A tyrosine at the end of a helix, with lysines nearby, marks this site on the TrpR-like protein YerC/YecD from the Terrabacteria group. The binder is an antibody Fv, numbered sequentially along each chain. Every structure and every effect on binding described here is computed, not measured.

Target, possibly one domain of the protein: MEYKYKAMGEEINELYRAILKLNSIEECYKFFDDLCTINEIEAFGQRLEVAKLIDQKVTYQEIERRTGVSAATISKISKAYMYGPGGYKLIIEKLKD

Starting Fv: VH: EVQLVQSGPELKKPGASVKVSCKASGYTFTDDNMNWVRQAPGQGLEWMGWIDTGSGEPTYADDFKGRFVFSLDTSVSTAYLQISSLKAEDTAVYYCERMGRDSNWGQGTLVTVSS VL: DIQVTQSPSSLSASVGDRVTITCITSTDDVDLLNWYQQKPGKVPKLLISGTAYLNPGVPSRFSGSGSGTDFTLTISSLQPEDVATYYCLQLDEEPDTFGQGTKVEIK

Here is the predicted structure of the unmutated complex.
């Protein structure tokens, strides 16, 4: 069996197809409010914020000071940014439009 | 072309110190952090820690806290590893490695500690 | 600290064989694991980052997979230039931890 991503399968593909149907921030709020807990939504937003700061080459110490996120969590996000499939870099670039 | 060029081999006696340099070129030195990795003769790879090339803040694996010091001189795009109070078991090749998917490795520096 | 056990320690296979190398981590929450190749007398080279993401310029016969505790590097059709020692590195939690290495030879 050939693996390309961490979690693959038809259930995961269907989740991503659903996300690709969202066309507004309001639709995202509705879907993610049903799908996730408040803590999960906040964690995802925080990870993106930290990834953006890493992309801007802000130091871990300064990221910790600005966000309150632990050094261990910043390190994990940074490693995903540096060694992952480029998903953070991809979305950060798209958000600049 | 990205290159990490390390200082040459060192032959030292127990109790001495050594400073290994790792000069980077071909990219902005402060854009990517620097790993240090050890390989004893005939052995596998051992992660030692890393240094934040933007801030100069090092992080060490537990076995390397104390005698091992990472540092930088950003004006010459160079990372350093200093080992004090050398022991025979410090005999190894020491590599610097640019962090990230654009990983590059220095050629390695053999440090031999022999009485 | 997360321990990583790599197996086998060595293997010998024919050109064209499918080769599988396994790393098992001591905790089940590892998501990020790199694979490195070190050819004889050469410096290590990153092949696969983040468990599954093939590095640019690495042949497509290399693939990585796994999550939790079990991670594999697969060479779908072994070639003569693949003679090397292969290492995994878990980097999900510091200190980062290398596997012991797998020496791959052609018989």

That tyrosine, target Tyr83, sits between the heavy and light chains. Light CDR-L3 faces target Lys76 and Lys79, while the heavy chain reaches target Lys57 and Tyr60. Each mutant is built on the incumbent, the best design so far, and compared with it.

## Mutant 1: light 91

Light Leu91His weakens predicted binding. Like the leucine, this CDR-L3 histidine packs against target Lys79 and Tyr83 and hydrogen-bonds to the lysine through its backbone. Light Leu32 loses target Lys79, however, and light Tyr53 picks up target Tyr3. A polar ring may fit here less well than leucine, though the contacts say little.

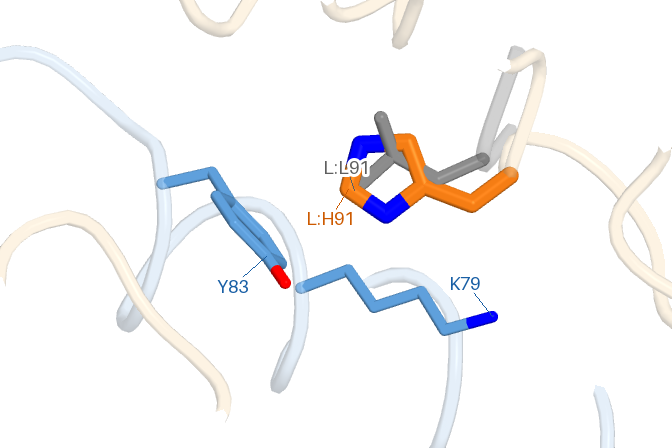
Light Leu91His beside target Lys79 and Tyr83, with the old side chain gray, the new one orange and target residues blue. Here and below, any dashes link polar atoms that lie close in one sampled model; some don't hold up in repeat predictions, and the text doesn't count them.

## Mutant 2: heavy 100, light 32 and 53

What heavy Gly100Glu with light Leu32Pro/Tyr53Asn does to predicted binding is weaken it greatly. The pose shifts. The CDR-H3 glutamate hydrogen-bonds to target Tyr60, but the glycine's backbone bond to target Tyr83 goes, as do the contacts of heavy Met99 and Arg101 with target Met82. The proline trades target Ala80 for Tyr83, and the asparagine abandons target Tyr5, Gly84 and Pro85 for Tyr3. No single mutation can be blamed.

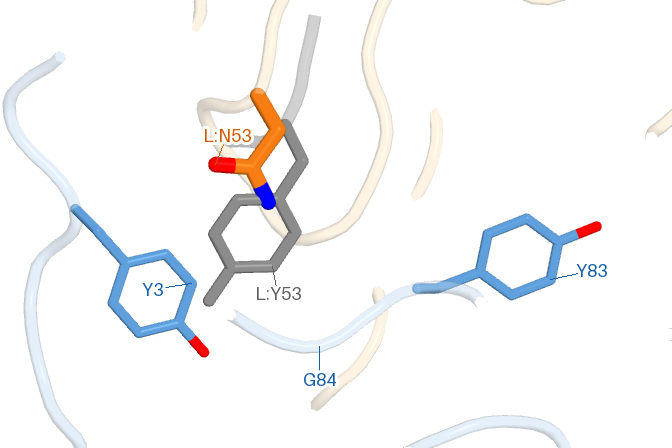
Light Tyr53Asn with target Tyr3, Tyr83 and Gly84, the old binder laid onto the new pose.

## Mutant 3: heavy 31 and 55, light 96

With heavy Asp31Gln/Ser55Thr and light Asp96Trp introduced, predicted affinity falls. The glutamine's backbone bonds to target Lys57, and the threonine packs on target Thr59. The CDR-L3 tryptophan lies against target Lys79 and Tyr83, but the lysine loses its salt bridges to both light Asp96 and Glu94. Packing probably cannot replace that charge pairing.

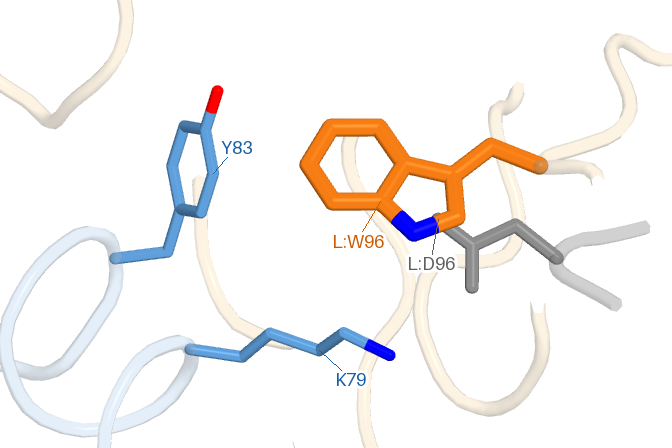
Light Asp96Trp beside target Lys79 and Tyr83.

## Mutant 4: light 92

Predicted binding by the light Asp92Phe variant resembles that of the incumbent, which stays. The CDR-L3 salt bridge to target Lys76 gives way to a glancing touch, and light Tyr53 gains target Tyr3. This particular bridge seems dispensable, as exposed ones often are.

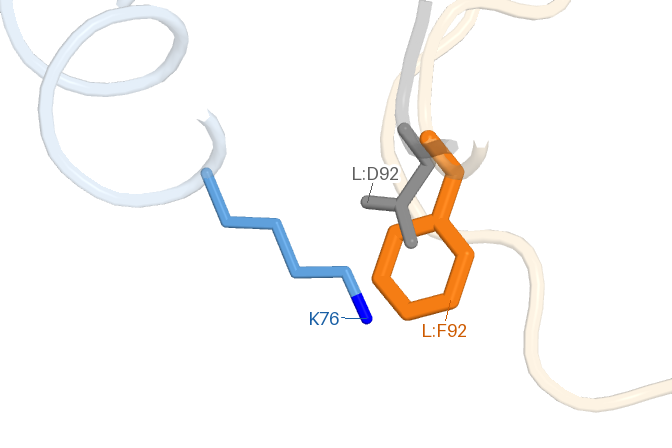
Light Asp92Phe beside target Lys76.

## Mutant 5: heavy 55 and 100, light 50

Owing to heavy Ser55Thr/Gly100Asp and light Gly50Ser, the complex is predicted to weaken. The threonine packs on target Thr59 and the serine on target Tyr83. Yet heavy 100 again loses its backbone bond to Tyr83, and heavy Arg101 its bond to target Met82. Both acidic replacements coincide with these losses, suggesting that glycine lets CDR-H3 approach closely.

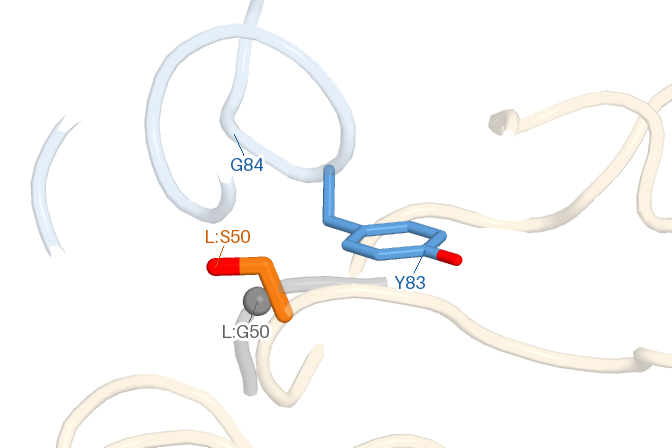
Light Gly50Ser beside target Tyr83 and Gly84.

## Mutant 6: heavy 33

Heavy Asn33Phe strengthens predicted binding and becomes the incumbent. The CDR-H1 asparagine only grazes target Tyr60, whereas phenylalanine packs against it. With nothing else mutated, the gain belongs to this residue, probably because it covers aromatic surface that the small amide leaves open.

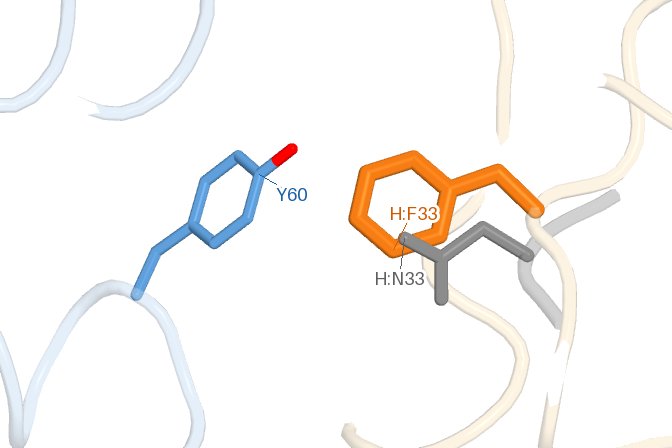
Heavy Asn33Phe beside target Tyr60.

## Mutant 7: light 49

What light Ser49Ile does to predicted binding is weaken it sharply. This framework serine hydrogen-bonds to the backbone of target Tyr83; isoleucine can only pack there. Light Asn34 also loses Tyr83, and light Tyr53 loses target Gly84 and Pro85. New contacts from heavy Phe33 and Arg101 do not compensate. The position appears to need a small hydroxyl side chain.

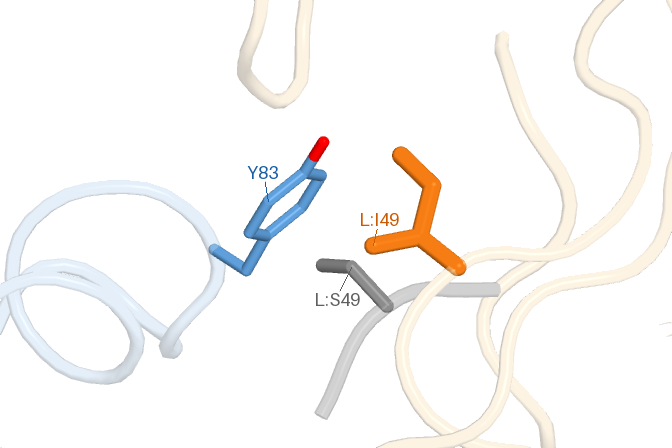
Light Ser49Ile beside target Tyr83.

## Mutant 8: light 50 and 52

With light Gly50Ala/Ala52Val introduced, predicted affinity rises, and both mutations are carried forward. In CDR-L2, alanine packs on target Tyr83, which the glycine merely brushes, and valine adds target Lys6 to the existing contact with Tyr5. Small nonpolar additions plausibly fill gaps, though their shares cannot be separated.

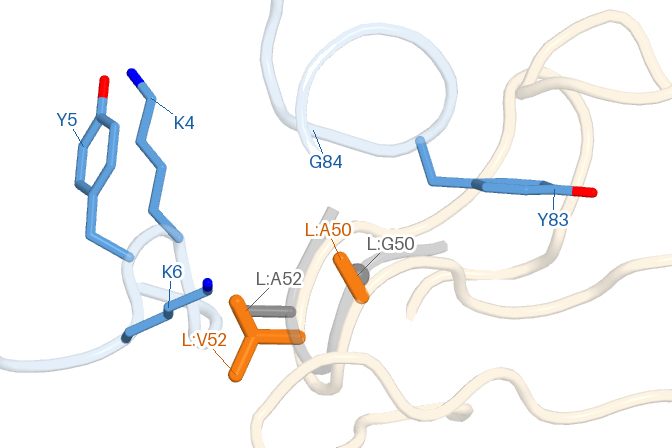
Light Gly50Ala/Ala52Val with target Lys4, Tyr5, Lys6, Tyr83 and Gly84.

## Mutant 9: heavy 35

Predicted binding by the heavy Asn35His variant trails far behind that of the incumbent. The CDR-H1 asparagine scarcely reaches target Tyr83, and histidine makes no steady contact at all. The pose shifts, heavy Trp50 leaves target Lys79, and light Asp31 meets target Lys6. The effect is probably indirect, through the seating of neighbouring residues.

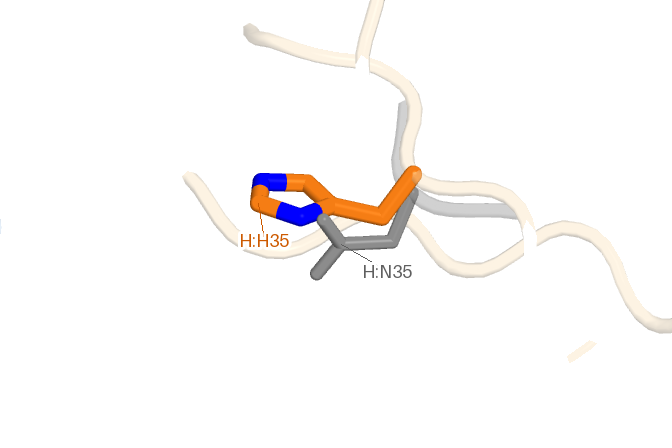
Heavy Asn35His, with the old binder laid onto the new pose and no target residue close enough to draw.

## Mutant 10: heavy 33, light 53

Owing to heavy Phe33Leu and light Tyr53Arg, the modelled complex weakens severely. Two rings go at once, one from target Tyr60 and one from target Tyr5, Gly84 and Pro85. The mutant has no reliable pose, so there are no new contacts to interpret.

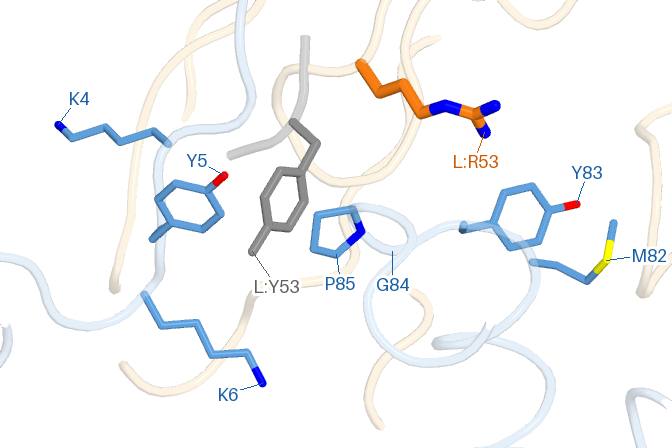
Light Tyr53Arg with target Lys4 to Lys6 and Met82 to Pro85.

## Mutant 11: heavy 33 and 35, light 53

Heavy Phe33His/Asn35Arg with light Tyr53Asp weakens predicted binding. The histidine leaves target Tyr60 and just brushes Met82, while the aspartate swaps the tyrosine's broad footprint for target Tyr3. The arginine hydrogen-bonds to target Tyr83, but heavy Met99 and light Ala50 come off that ring. Lost packing likely outweighs the new bond and the scattered contacts gained elsewhere.

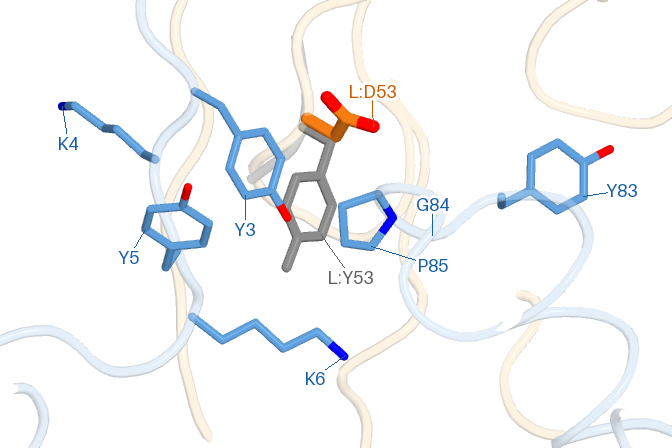
Light Tyr53Asp with target Tyr3 to Lys6 and Tyr83 to Pro85.

## Mutant 12: heavy 99, light 53 and 91

What heavy Met99Leu with light Tyr53Phe/Leu91Val does to predicted binding is weaken it substantially. The CDR-H3 leucine keeps target Met82 and Tyr83. The phenylalanine trades target Gly84 for Tyr3, and the shorter valine stops packing on target Lys79 while retaining its backbone bond. These modest differences do not fully explain so large a drop.

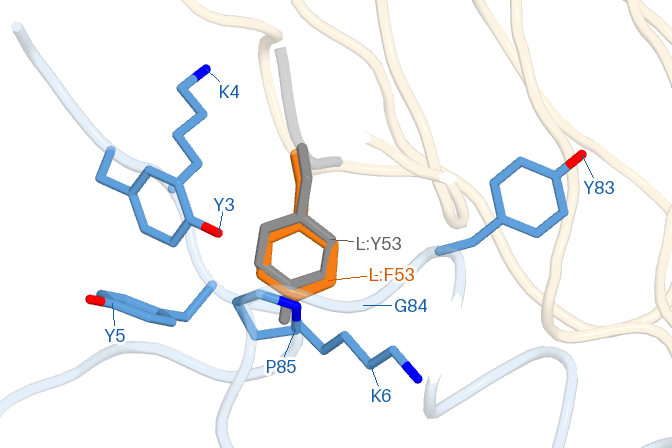
Light Tyr53Phe with target Tyr3 to Lys6 and Tyr83 to Pro85.

## Mutant 13: heavy 31 and 101, light 32

With heavy Asp31Leu/Arg101Glu and light Leu32Gln introduced, predicted affinity falls steeply. The leucine packs on target Lys57 and Thr59 in place of a backbone bond, and the glutamine remains marginal. The glutamate loses the arginine's backbone bond to target Met82 and its packing on Tyr83. Heavy Met99 slips off Met82, and light Asn34 and Ala50 off Tyr83, so a loosened centre is the likely cause.

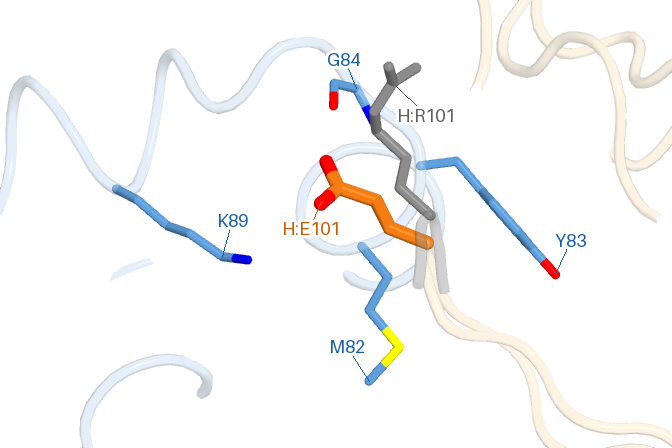
Heavy Arg101Glu with target Met82, Tyr83, Gly84 and Lys89.

## Mutant 14: heavy 52 and 54, light 92

Predicted binding by the heavy Asp52Glu/Gly54Gln plus light Asp92Trp variant surpasses that of the incumbent, which it replaces. In CDR-H2, the longer glutamate reaches target Tyr60, the glutamine skims target Lys57 and Thr59, and heavy Ser55 now packs on Thr59. The tryptophan packs on target Lys76, while light Glu93 takes over that salt bridge and light Glu94 pairs with target Lys79. Packing thus seems to be added without sacrificing charge pairing, though no mutation earns the credit alone.

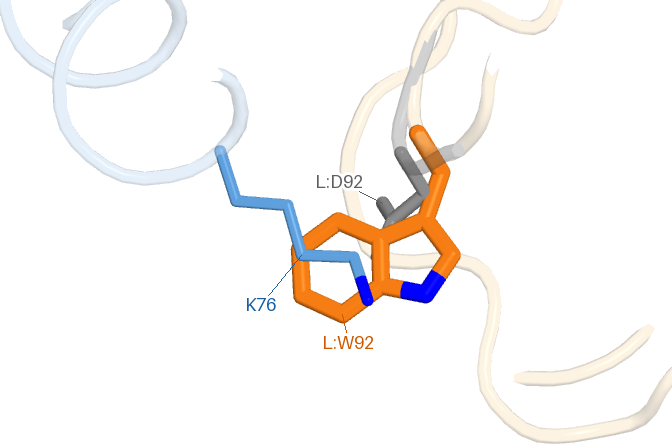
Light Asp92Trp beside target Lys76.

## Mutant 15: heavy 31 and 52, light 53

Owing to heavy Asp31Ile/Glu52Asp and light Tyr53Phe, the complex is predicted to weaken considerably. The isoleucine bonds to target Lys57 through its backbone, but the restored aspartate no longer reaches target Tyr60. The phenylalanine keeps target Tyr5 and Pro85 while losing Lys6 and Gly84. Both Tyr53Phe mutants lose Gly84, hinting that the hydroxyl matters, although neither isolates it.

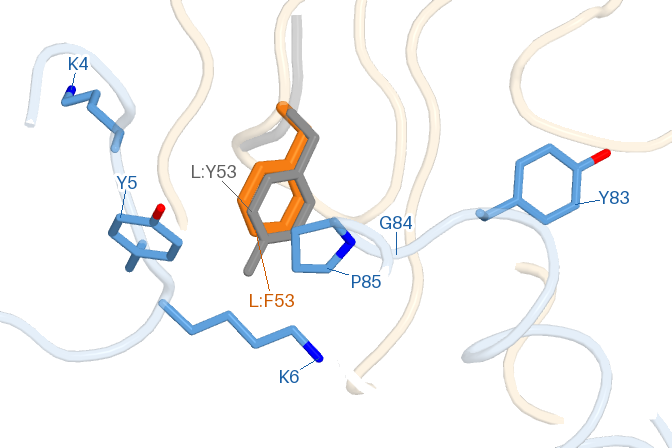
Light Tyr53Phe with target Lys4 to Lys6 and Tyr83 to Pro85.

## What this target wants

The best design is mutant 14, carrying heavy Asn33Phe/Asp52Glu/Gly54Gln and light Gly50Ala/Ala52Val/Asp92Trp. It is predicted to bind far better than the start, with a confidently modelled interface.

Final Fv: VH: EVQLVQSGPELKKPGASVKVSCKASGYTFTDDFMNWVRQAPGQGLEWMGWIETQSGEPTYADDFKGRFVFSLDTSVSTAYLQISSLKAEDTAVYYCERMGRDSNWGQGTLVTVSS VL: DIQVTQSPSSLSASVGDRVTITCITSTDDVDLLNWYQQKPGKVPKLLISATVYLNPGVPSRFSGSGSGTDFTLTISSLQPEDVATYYCLQLWEEPDTFGQGTKVEIK

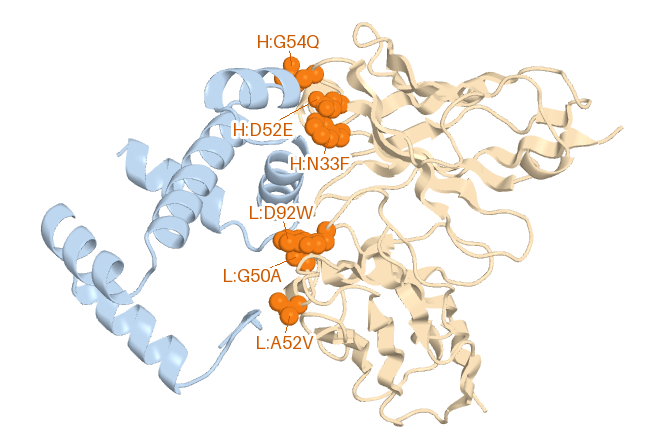
The whole final complex, target pale blue and binder pale orange, with side chains that differ from the start as orange spheres.

The predictions favor a close enclosure of target Tyr83: a small hydroxyl at light 49, alanine at light 50, leucine at light 91, and heavy Met99, Gly100 and Arg101 preserving the packing and backbone bonds around target Met82 and Tyr83. Target Tyr60 is best served by phenylalanine at heavy 33, with glutamate at heavy 52 reaching alongside it.

Target Lys79 appears to want the carboxylates of light 94 and 96, whereas light 92 accepts an aromatic beside target Lys76, in the best design with light Glu93 supplying the charge. Around target Tyr5, Gly84 and Pro85, the predictions favor valine at light 52 and tyrosine at light 53; every replacement of that tyrosine fares worse, though always alongside other mutations.

The clearest things to avoid are isoleucine at light 49 and histidine at heavy 35 or light 91, each predicted to weaken binding on its own. Acidic side chains at heavy 100 or 101 also look unfavorable, on evidence from combined mutations.